Substitutions in a minibinder against Jannaschia succinate dehydrogenase

The target is succinate dehydrogenase from Jannaschia, possibly a single domain of it: MRHEILLLPLALAACDTALGTEVSRAAAKSAVNPILAARFPGLPLEPATNCVIDNATGSEIVTLAGVAATGAAPDDTTMRIVLDIVRRPATIECIAAEGLPVLLQTL

The starting binder has 87 residues: SLKEHMEEAYKNDPERRRIFREIFRVVEEVEDEEEFLRRMDELDEKYPGEERAYFKMMVYVIILAGADPEYEKYEDYLIEYLREKAQ

Predicted starting complex, target first:
């Protein structure tokens, strides 16, 4: 009974954090898109970009958003961060699952 | 390695695991570009319907996931394969 009380206050904090995260995620996408586009131009990138962002840590999102804010072209460090995320098992599965419907429409 | 990351990603999906393993078998066994493309065409024709699209998606994932320095040239061959199929 008593341990059930501990669940109540997290919902409000999650809403505020989710909004701040959404702005950072949008900024981070603009750092990710050119890196993925360089590897294979002409294929659908948006599912792959979304999958990278969905599987990035909060620290990686902040780093990528910071790169986007400078307006600079991605450097080697940024490329390495993105590729490390792409290689995660969850990201690989996400790209294959989310990219397939889009790929079928374009091929 | 990329292969190990893909084994973990599909540990609970034996059909998709079979598909990427067949691609990596070609990558590991074949050095000649003409033979590589021929082997990839054979795999492509092996898969009917939705599996054929998924085979191409696995090639796309391997390209996006980046270089393995030991097999740098296989990315070039995989890209050429997808370009031929898009034509």
């Amino acid at each position: 009974m008593r341990h059930e009380i501990l669940l109540l206050p997290l919902a409000l904090a999650a809403c505020d954090t989710a909004l701040g995260t959404e702005v950072s995620r949008a900024a981070a996408k603009s750092a990710v898109n050119p890196i993925l586009a360089a590897r294979f131009p002409g294929l659908p990138l948006e599912p792959a970009t979304n999958c990278v962002i969905d599987n990035a840590t909060g620290s990686e999102i902040v780093t990528l958003a910071g790169v986007a804010a400078t307006g600079a072209a991605p450097d080697d460090t940024t490329m390495r961060i993105v590729l490390d995320i792409v290689r995660r098992p969850a990201t690989i599965e996400c790209i294959a699952a989310e990219g397939l419907p889009v790929l079928l429409q374009t091929l | 390695s990329l292969k190990e990351h893909m084994e973990e990603a599909y540990k609970n999906d034996p059909e998709r695991r079979r598909i990427f393993r067949e691609i990596f078998r070609v990558v590991e066994e074949v050095e000649d570009e003409e033979e590589f493309l021929r082997r990839m065409d054979e795999l492509d024709e092996k898969y009917p319907g939705e599996e054929r699209a998924y085979f191409k998606m696995m090639v796309y994932v391997i390209i996006l996931a980046g270089a393995d320095p030991e097999y740098e040239k296989y990315e070039d061959y995989l890209i050429e394969y997808l370009r031929e199929k898009a034509q």

The site is largely hydrophobic. Target Ile92, Ile95, Ala96, Gly99, Leu100, Leu103 and Leu104 form a helical surface beside a loop running from Phe40 to Pro44, while Arg39 and Arg87 add positive charge. The starting binder meets this site with helices 1, 4 and 5.

Nothing here has been assayed: all structures and effects on binding are a model's predictions. Each round makes substitutions in the parent, the best binder so far, and they are carried forward only if the variant outranks it.

Round 1. Problem: Is Gly66Trp/Arg83Trp likely to strengthen binding? Solution: No, it is predicted to weaken it. In the parent, loop residue Gly66 grazes target Arg39 and Arg87, and Arg83 in helix 5 has no consistent partner. The variant cannot be placed reliably on the target. A bulky indole may be hard to fit where glycine was, but either tryptophan could be responsible.

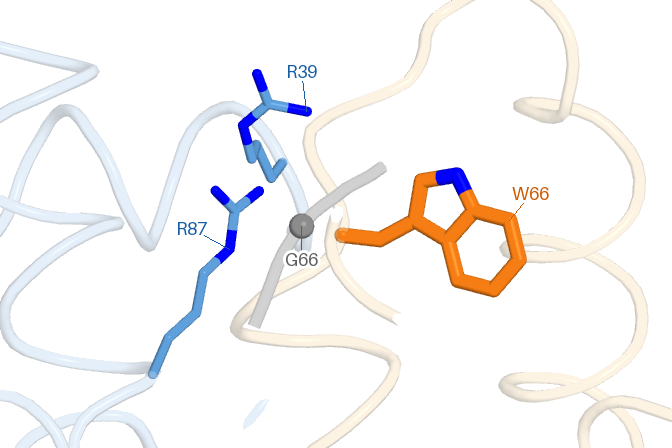
Gly66Trp is shown with the old side chain in gray, the new one in orange, and target Arg39 and Arg87 in blue. Dashes in these pictures mark polar contacts in a single prediction; the discussion ignores those that don't recur across predictions.

Round 2. Problem: Could you tell me whether Arg18Glu/Lys56Arg/Gly66Ile tends to improve or spoil binding? Solution: It tends to spoil predicted binding. Binder Arg18 in helix 2 makes no lasting contact, Lys56 in helix 4 brushes target Leu103 and Leu107, and Gly66 lies by the target's arginines. The variant has no dependable bound position, and these light contacts do not explain the loss.

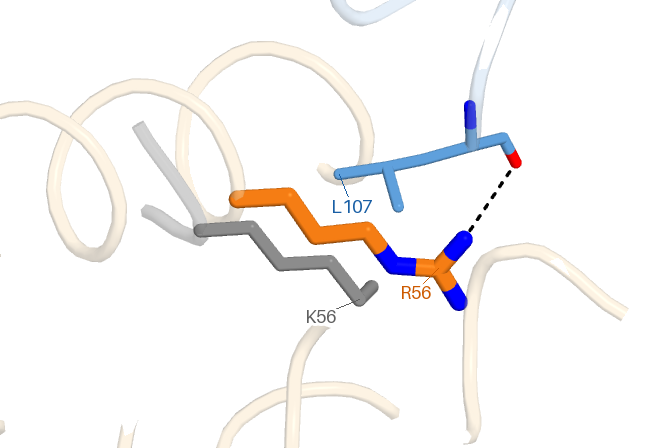
Lys56Arg is shown with target Leu107.

Round 3. Problem: Is the Tyr60Phe/Leu64Ile/Gly66Ile variant a stronger binder than the parent? Solution: Yes, it is predicted to be stronger, and all three substitutions are kept. In helix 4, Tyr60 lies against target Phe40, Leu43 and Ile95 and hydrogen-bonds to the Pro44 backbone. Phe60, lacking the hydroxyl, rests on target Pro41, Gly42 and Leu43. Leu64 makes a backbone hydrogen bond to target Arg39, whereas Ile64 makes one to Arg87 and nestles among Phe40, Val86, Arg87 and Ile92. Ile66 only skims target Arg87.

The binder also shifts: its His5 and Glu8 leave target Arg87 and Pro89, while its Glu50, Arg52 and Ala53 gain target Leu104, Leu107 and Leu103, respectively. Better hydrophobic seating of helix 4 is a plausible cause, though no single substitution can be credited.

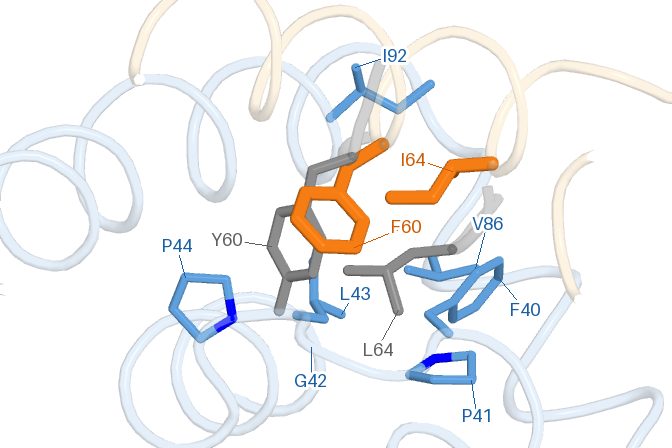
Tyr60Phe/Leu64Ile is shown with the target's Phe40 to Pro44 loop, Val86 and Ile92.

Round 4. Problem: Is Ala86Val harmful or helpful? Solution: Very harmful, by the model's account. Ala86, near the end of helix 5, sits against target Pro41, and with valine no convincing complex emerges. The branched side chain may be too large for this spot, and it also suits a helix less well than alanine.

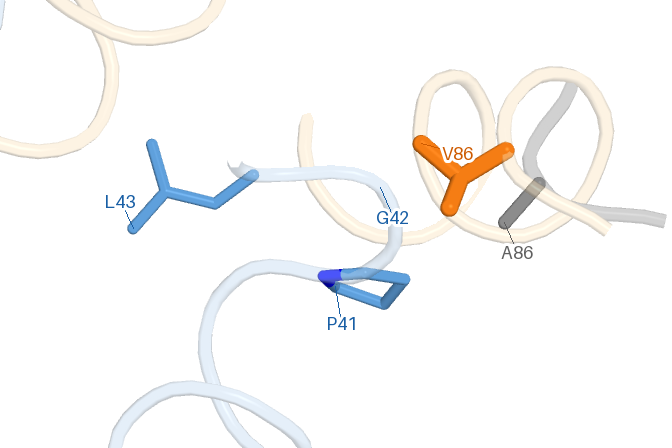
Ala86Val, overlaid on the parent's pose, is shown with target Pro41, Gly42 and Leu43.

Round 5. Problem: Is Phe60Glu/Leu82Phe/Ala86Leu likely to strengthen binding? Solution: No, it is expected to weaken it greatly. All three parent residues touch target Pro41, and Phe60 also covers Gly42 and Leu43. The variant's placement is uncertain. Burying a carboxylate against this nonpolar loop is probably costly, though the two larger helix 5 residues could also crowd it.

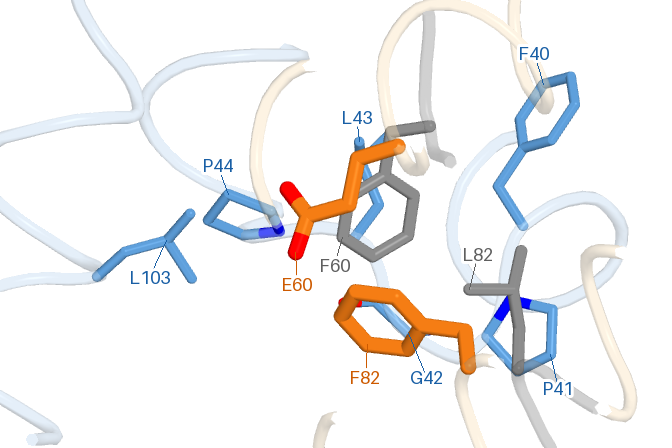
Phe60Glu/Leu82Phe is shown with the target's Phe40 to Pro44 loop and Leu103.

Round 6. Problem: Does Glu75Gln tend to improve or spoil binding? Solution: In the model, it tends to spoil it. Glu75 in helix 5 forms a salt bridge with target Arg39. Gln75 makes a hydrogen bond to the same arginine, and the binder shifts. Since the two side chains are similar in size, the negative charge seems to be what matters.

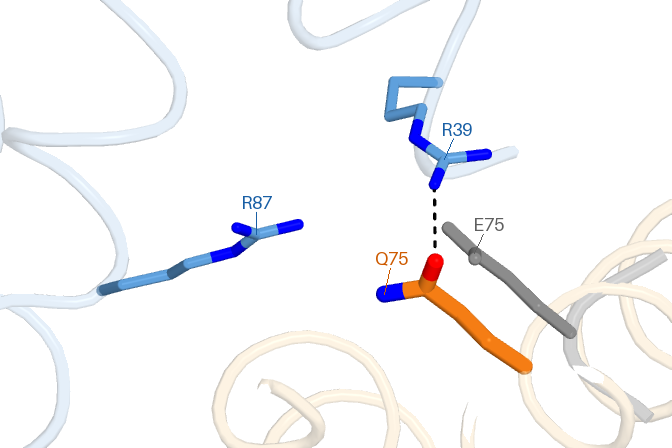
Glu75Gln is shown with target Arg39 and Arg87.

Round 7. Problem: Is the Lys56Arg variant a stronger binder than the parent? Solution: Yes, it is computed to be stronger and becomes the parent. Lys56 scarcely reaches target Leu103, whereas Arg56 lies against Leu107, and binder Phe60 gains contact with target Phe40. Arginine's longer reach and flat guanidinium may cover the leucine better. The same substitution was part of the losing variant in round 2, so a combined result need not hold for each member.

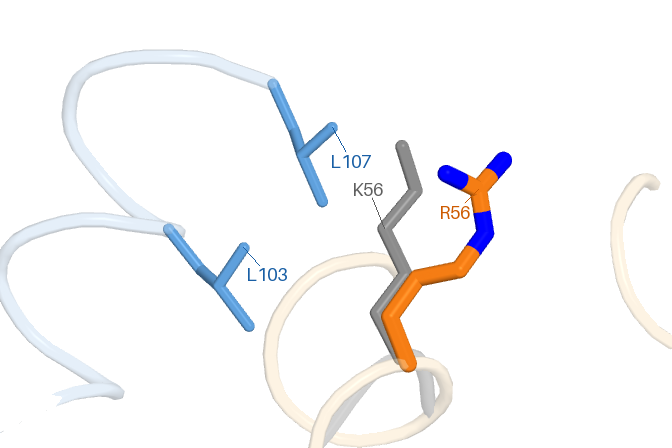
Lys56Arg is shown with target Leu103 and Leu107.

Round 8. Problem: Is Arg52Met/Ile66Leu/Leu82Ala harmful or helpful? Solution: Markedly harmful, according to the prediction. In the parent, Arg52 and Leu82 have only glancing contact with target Leu107 and Pro41, respectively, and Ile66 now makes a backbone hydrogen bond to target Arg87. The variant finds no reliable fit, and the old contacts do not reveal why the loss is so large.

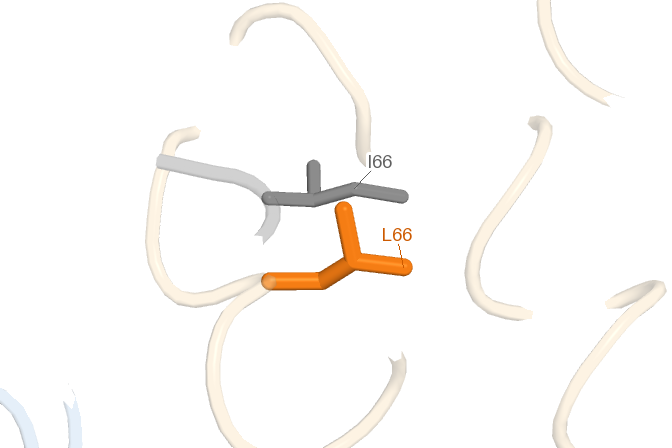
Ile66Leu is shown with no target residue near enough to draw.

Round 9. Problem: Is Met57Tyr/Ala67Tyr likely to strengthen binding? Solution: No, predicted binding is far weaker. Met57 in helix 4 fits among target Ala96, Gly99, Leu100 and Leu103, and loop residue Ala67 leans on target Arg87. The model cannot settle on a bound arrangement for the variant. A rigid ring may not fit the hollow that flexible methionine fills, although Tyr67 could share the blame.

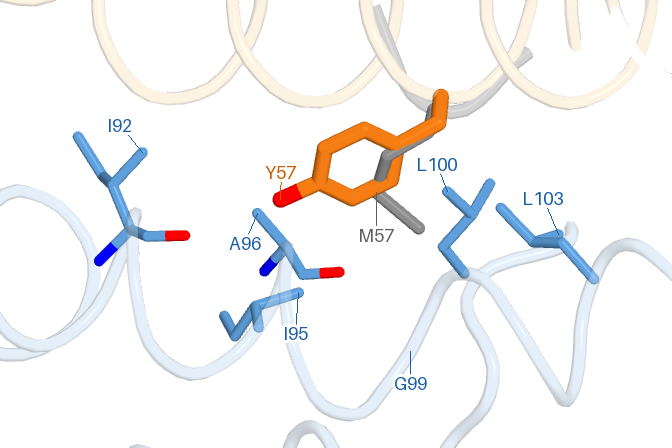
Met57Tyr is shown with target Ile92, Ile95, Ala96, Gly99, Leu100 and Leu103.

Round 10. Problem: Could you say whether Met57Asn/Leu82Phe tends to improve or spoil binding? Solution: It is expected to spoil it badly. Met57 covers the target helix around Gly99, while Leu82 just brushes target Pro41. No trustworthy contacts are available for the variant. Short, polar asparagine would be a poor match for that nonpolar hollow, but its effect is not separated from that of Phe82.

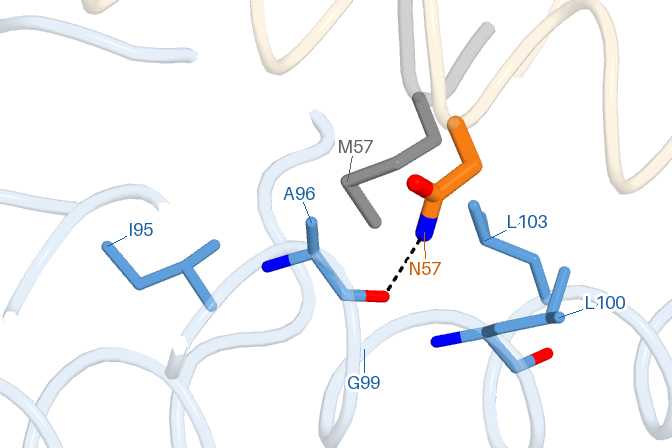
Met57Asn is shown with target Ile95, Ala96, Gly99, Leu100 and Leu103.

Round 11. Problem: Is the Arg56Val/Ile66Glu variant a stronger binder than the parent? Solution: No, it is modelled as much weaker. The parent's Arg56 rests on target Leu107, and its Ile66 makes a backbone hydrogen bond to target Arg87. How the variant would dock is unclear. Valine may be too short to reach the leucine, and placing an acid near the target's arginine evidently does not rescue the pair.

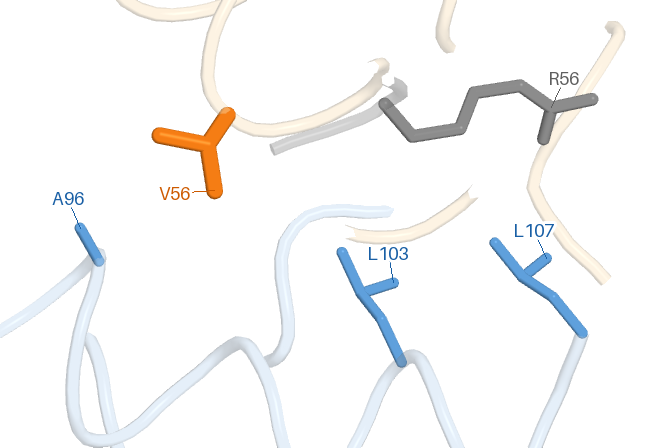
Arg56Val, overlaid on the parent's pose, is shown with target Ala96, Leu103 and Leu107.

Round 12. Problem: Is Phe60Met harmful or helpful? Solution: Severely harmful, the model suggests. Phe60 spans target Phe40, Pro41, Gly42, Leu43 and Leu103, bridging the loop and the helix. With methionine, the complex is no longer well defined. Hydrophobicity alone appears insufficient here, and the broad, flat ring is probably what fits.

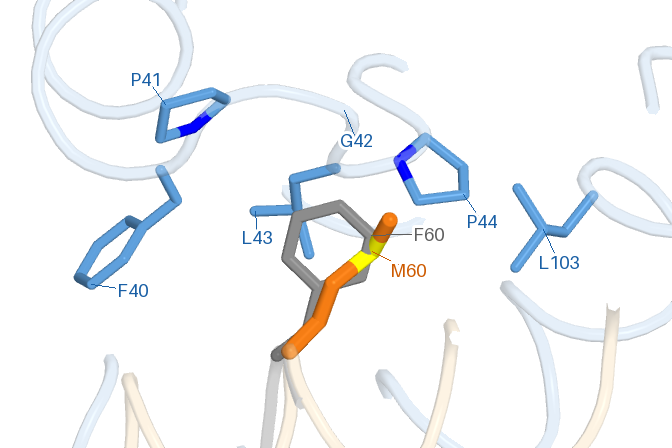
Phe60Met is shown with the target's Phe40 to Pro44 loop and Leu103.

Round 13. Problem: Is Ile64Ser likely to strengthen binding? Solution: No, computed binding falls sharply. Ile64 is surrounded by target Phe40, Val86, Arg87 and Ile92, and the serine variant cannot be positioned with confidence. Serine could in principle keep the backbone hydrogen bond to target Arg87, so lost nonpolar bulk is the likelier cause.

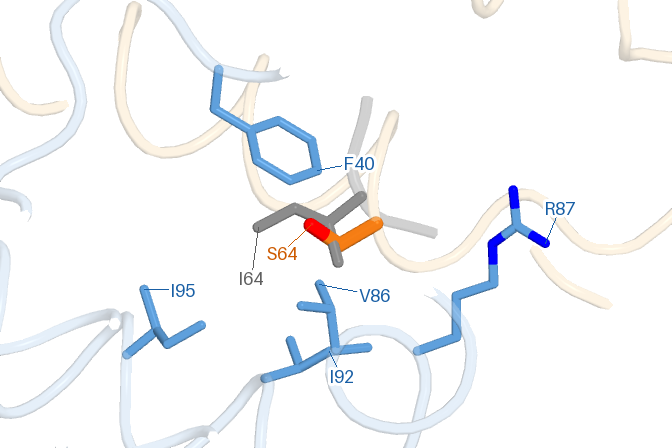
Ile64Ser is shown with target Phe40, Val86, Arg87, Ile92 and Ile95.

Round 14. Problem: Does Arg16Phe/Ala67Gln/Ile79Tyr tend to improve or spoil binding? Solution: It spoils predicted binding by a wide margin. Binder Arg16 in helix 2 grazes target Leu100, Ala67 touches target Arg87, and Ile79 in helix 5 meets target Pro41. The variant has no clear bound position. Larger side chains at 67 and 79 may crowd the interface, but none of the three is tested alone.

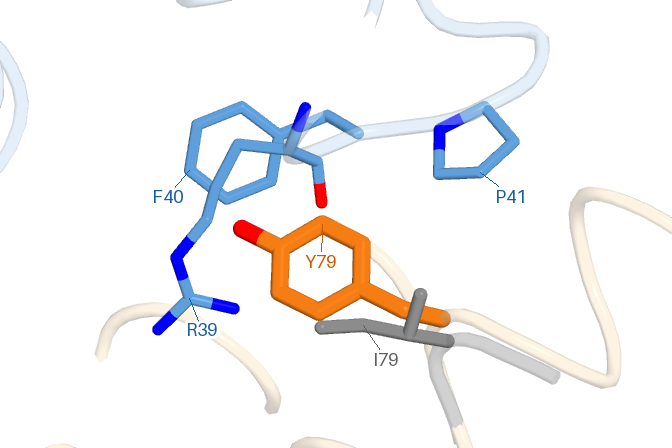
Ile79Tyr, overlaid on the parent's pose, is shown with target Arg39, Phe40 and Pro41.

Round 15. Problem: Is the Ala53Glu variant a stronger binder than the parent? Solution: No, it is predicted to be far weaker. Ala53 in helix 4 tucks against target Leu103 and Leu104, and the variant yields no credible complex. Glutamate probably brings both excess bulk and an unpaired charge into a snug hydrophobic contact.

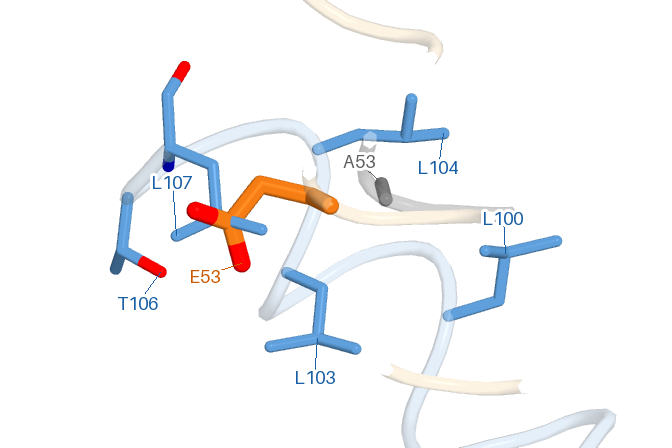
Ala53Glu, overlaid on the parent's pose, is shown with target Leu100, Leu103, Leu104, Thr106 and Leu107.

Round 16. Problem: Is Met57Ser harmful or helpful? Solution: Very harmful, as modelled. Met57's contacts with target Ala96, Gly99, Leu100 and Leu103 give way to an unresolved binding mode. Serine presumably leaves the hollow empty. This single substitution supports what rounds 9 and 10 could only suggest: the position favors a long, flexible, nonpolar side chain.

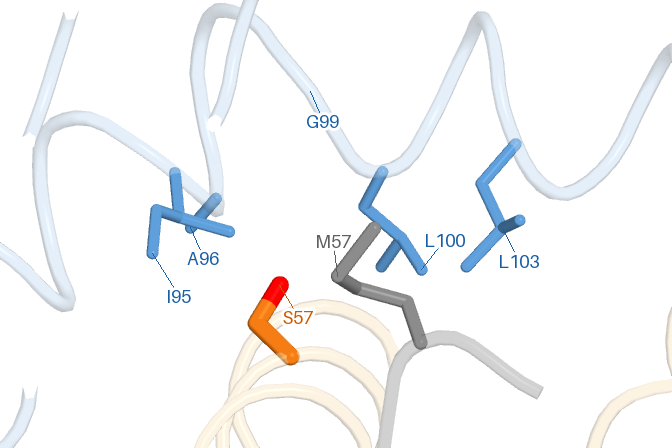
Met57Ser is shown with target Ile95, Ala96, Gly99, Leu100 and Leu103.

Round 17. Problem: Is Ile63Ala/Tyr74Gln likely to strengthen binding? Solution: Yes, a large gain is predicted, and both substitutions are kept. Ile63 in helix 4 presses on target Phe40, which Ala63 hardly reaches. Neither Tyr74 nor Gln74 in helix 5 holds a contact with the target, while binder Arg56 gains target Leu103. Trimming position 63 might let the helix settle better, but the contacts do not explain so large a gain, and neither substitution is isolated.

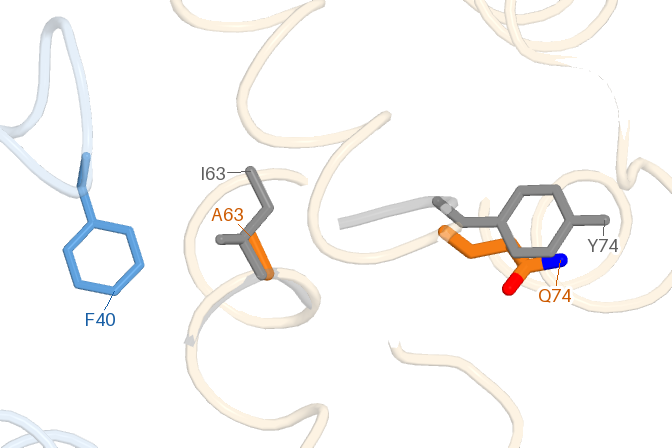
Ile63Ala/Tyr74Gln is shown with target Phe40.

Round 18. Problem: Could you tell me whether Arg56Phe/Ala86Ser tends to improve or spoil binding? Solution: It is computed to spoil it severely. Phe56 keeps arginine's contact with target Leu107 but loses Leu103, and Ser86 touches target Pro41 as alanine does. Binder Met57 gains target Pro44, while Phe60 loses target Phe40. The central packing may be disturbed, and either substitution could be the cause.

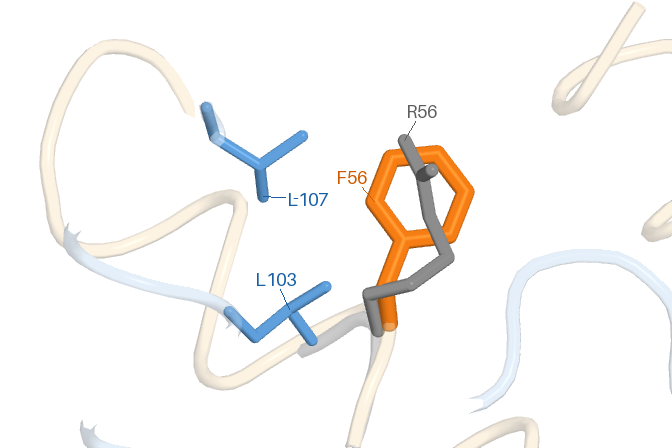
Arg56Phe is shown with target Leu103 and Leu107.

The best design is the round 17 variant, which carries Lys56Arg/Tyr60Phe/Ile63Ala/Leu64Ile/Gly66Ile/Tyr74Gln. Its interface is modelled with confidence, and it is predicted to bind far better than the start. Its sequence is: SLKEHMEEAYKNDPERRRIFREIFRVVEEVEDEEEFLRRMDELDEKYPGEERAYFRMMVFVIAIAIADPEYEKQEDYLIEYLREKAQ

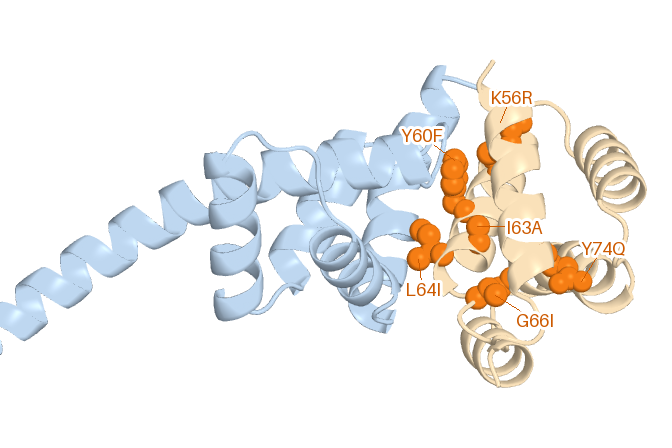
The final complex is shown with the target in pale blue, the binder in pale orange, and side chains that differ from the start as orange spheres.

For this target, the predictions favor an interface carried by a closely fitting, mostly nonpolar face of binder helix 4. They prefer small Ala53 against target Leu103 and Leu104, flexible Met57 over target Gly99, aromatic Phe60 between the target's loop and Leu103, and branched Ile64 among target Phe40, Val86, Arg87 and Ile92. Alongside these, long Arg56 covers target Leu103 and Leu107. On helix 5, they favor an acid at 75, which pairs with target Arg39 and Arg87 in the final design, and alanine at 86 against target Pro41. Binder Ala63 and Gln74 are supported only as a pair.

The clearest things to avoid in the binder are glutamate at 53, a small polar residue at 57 or 64, loss of the ring at 60, loss of the charge at 75, and valine at 86. Extra bulk at 67 or 79, and valine or phenylalanine at 56, also look unfavorable, although that evidence comes only from combined substitutions.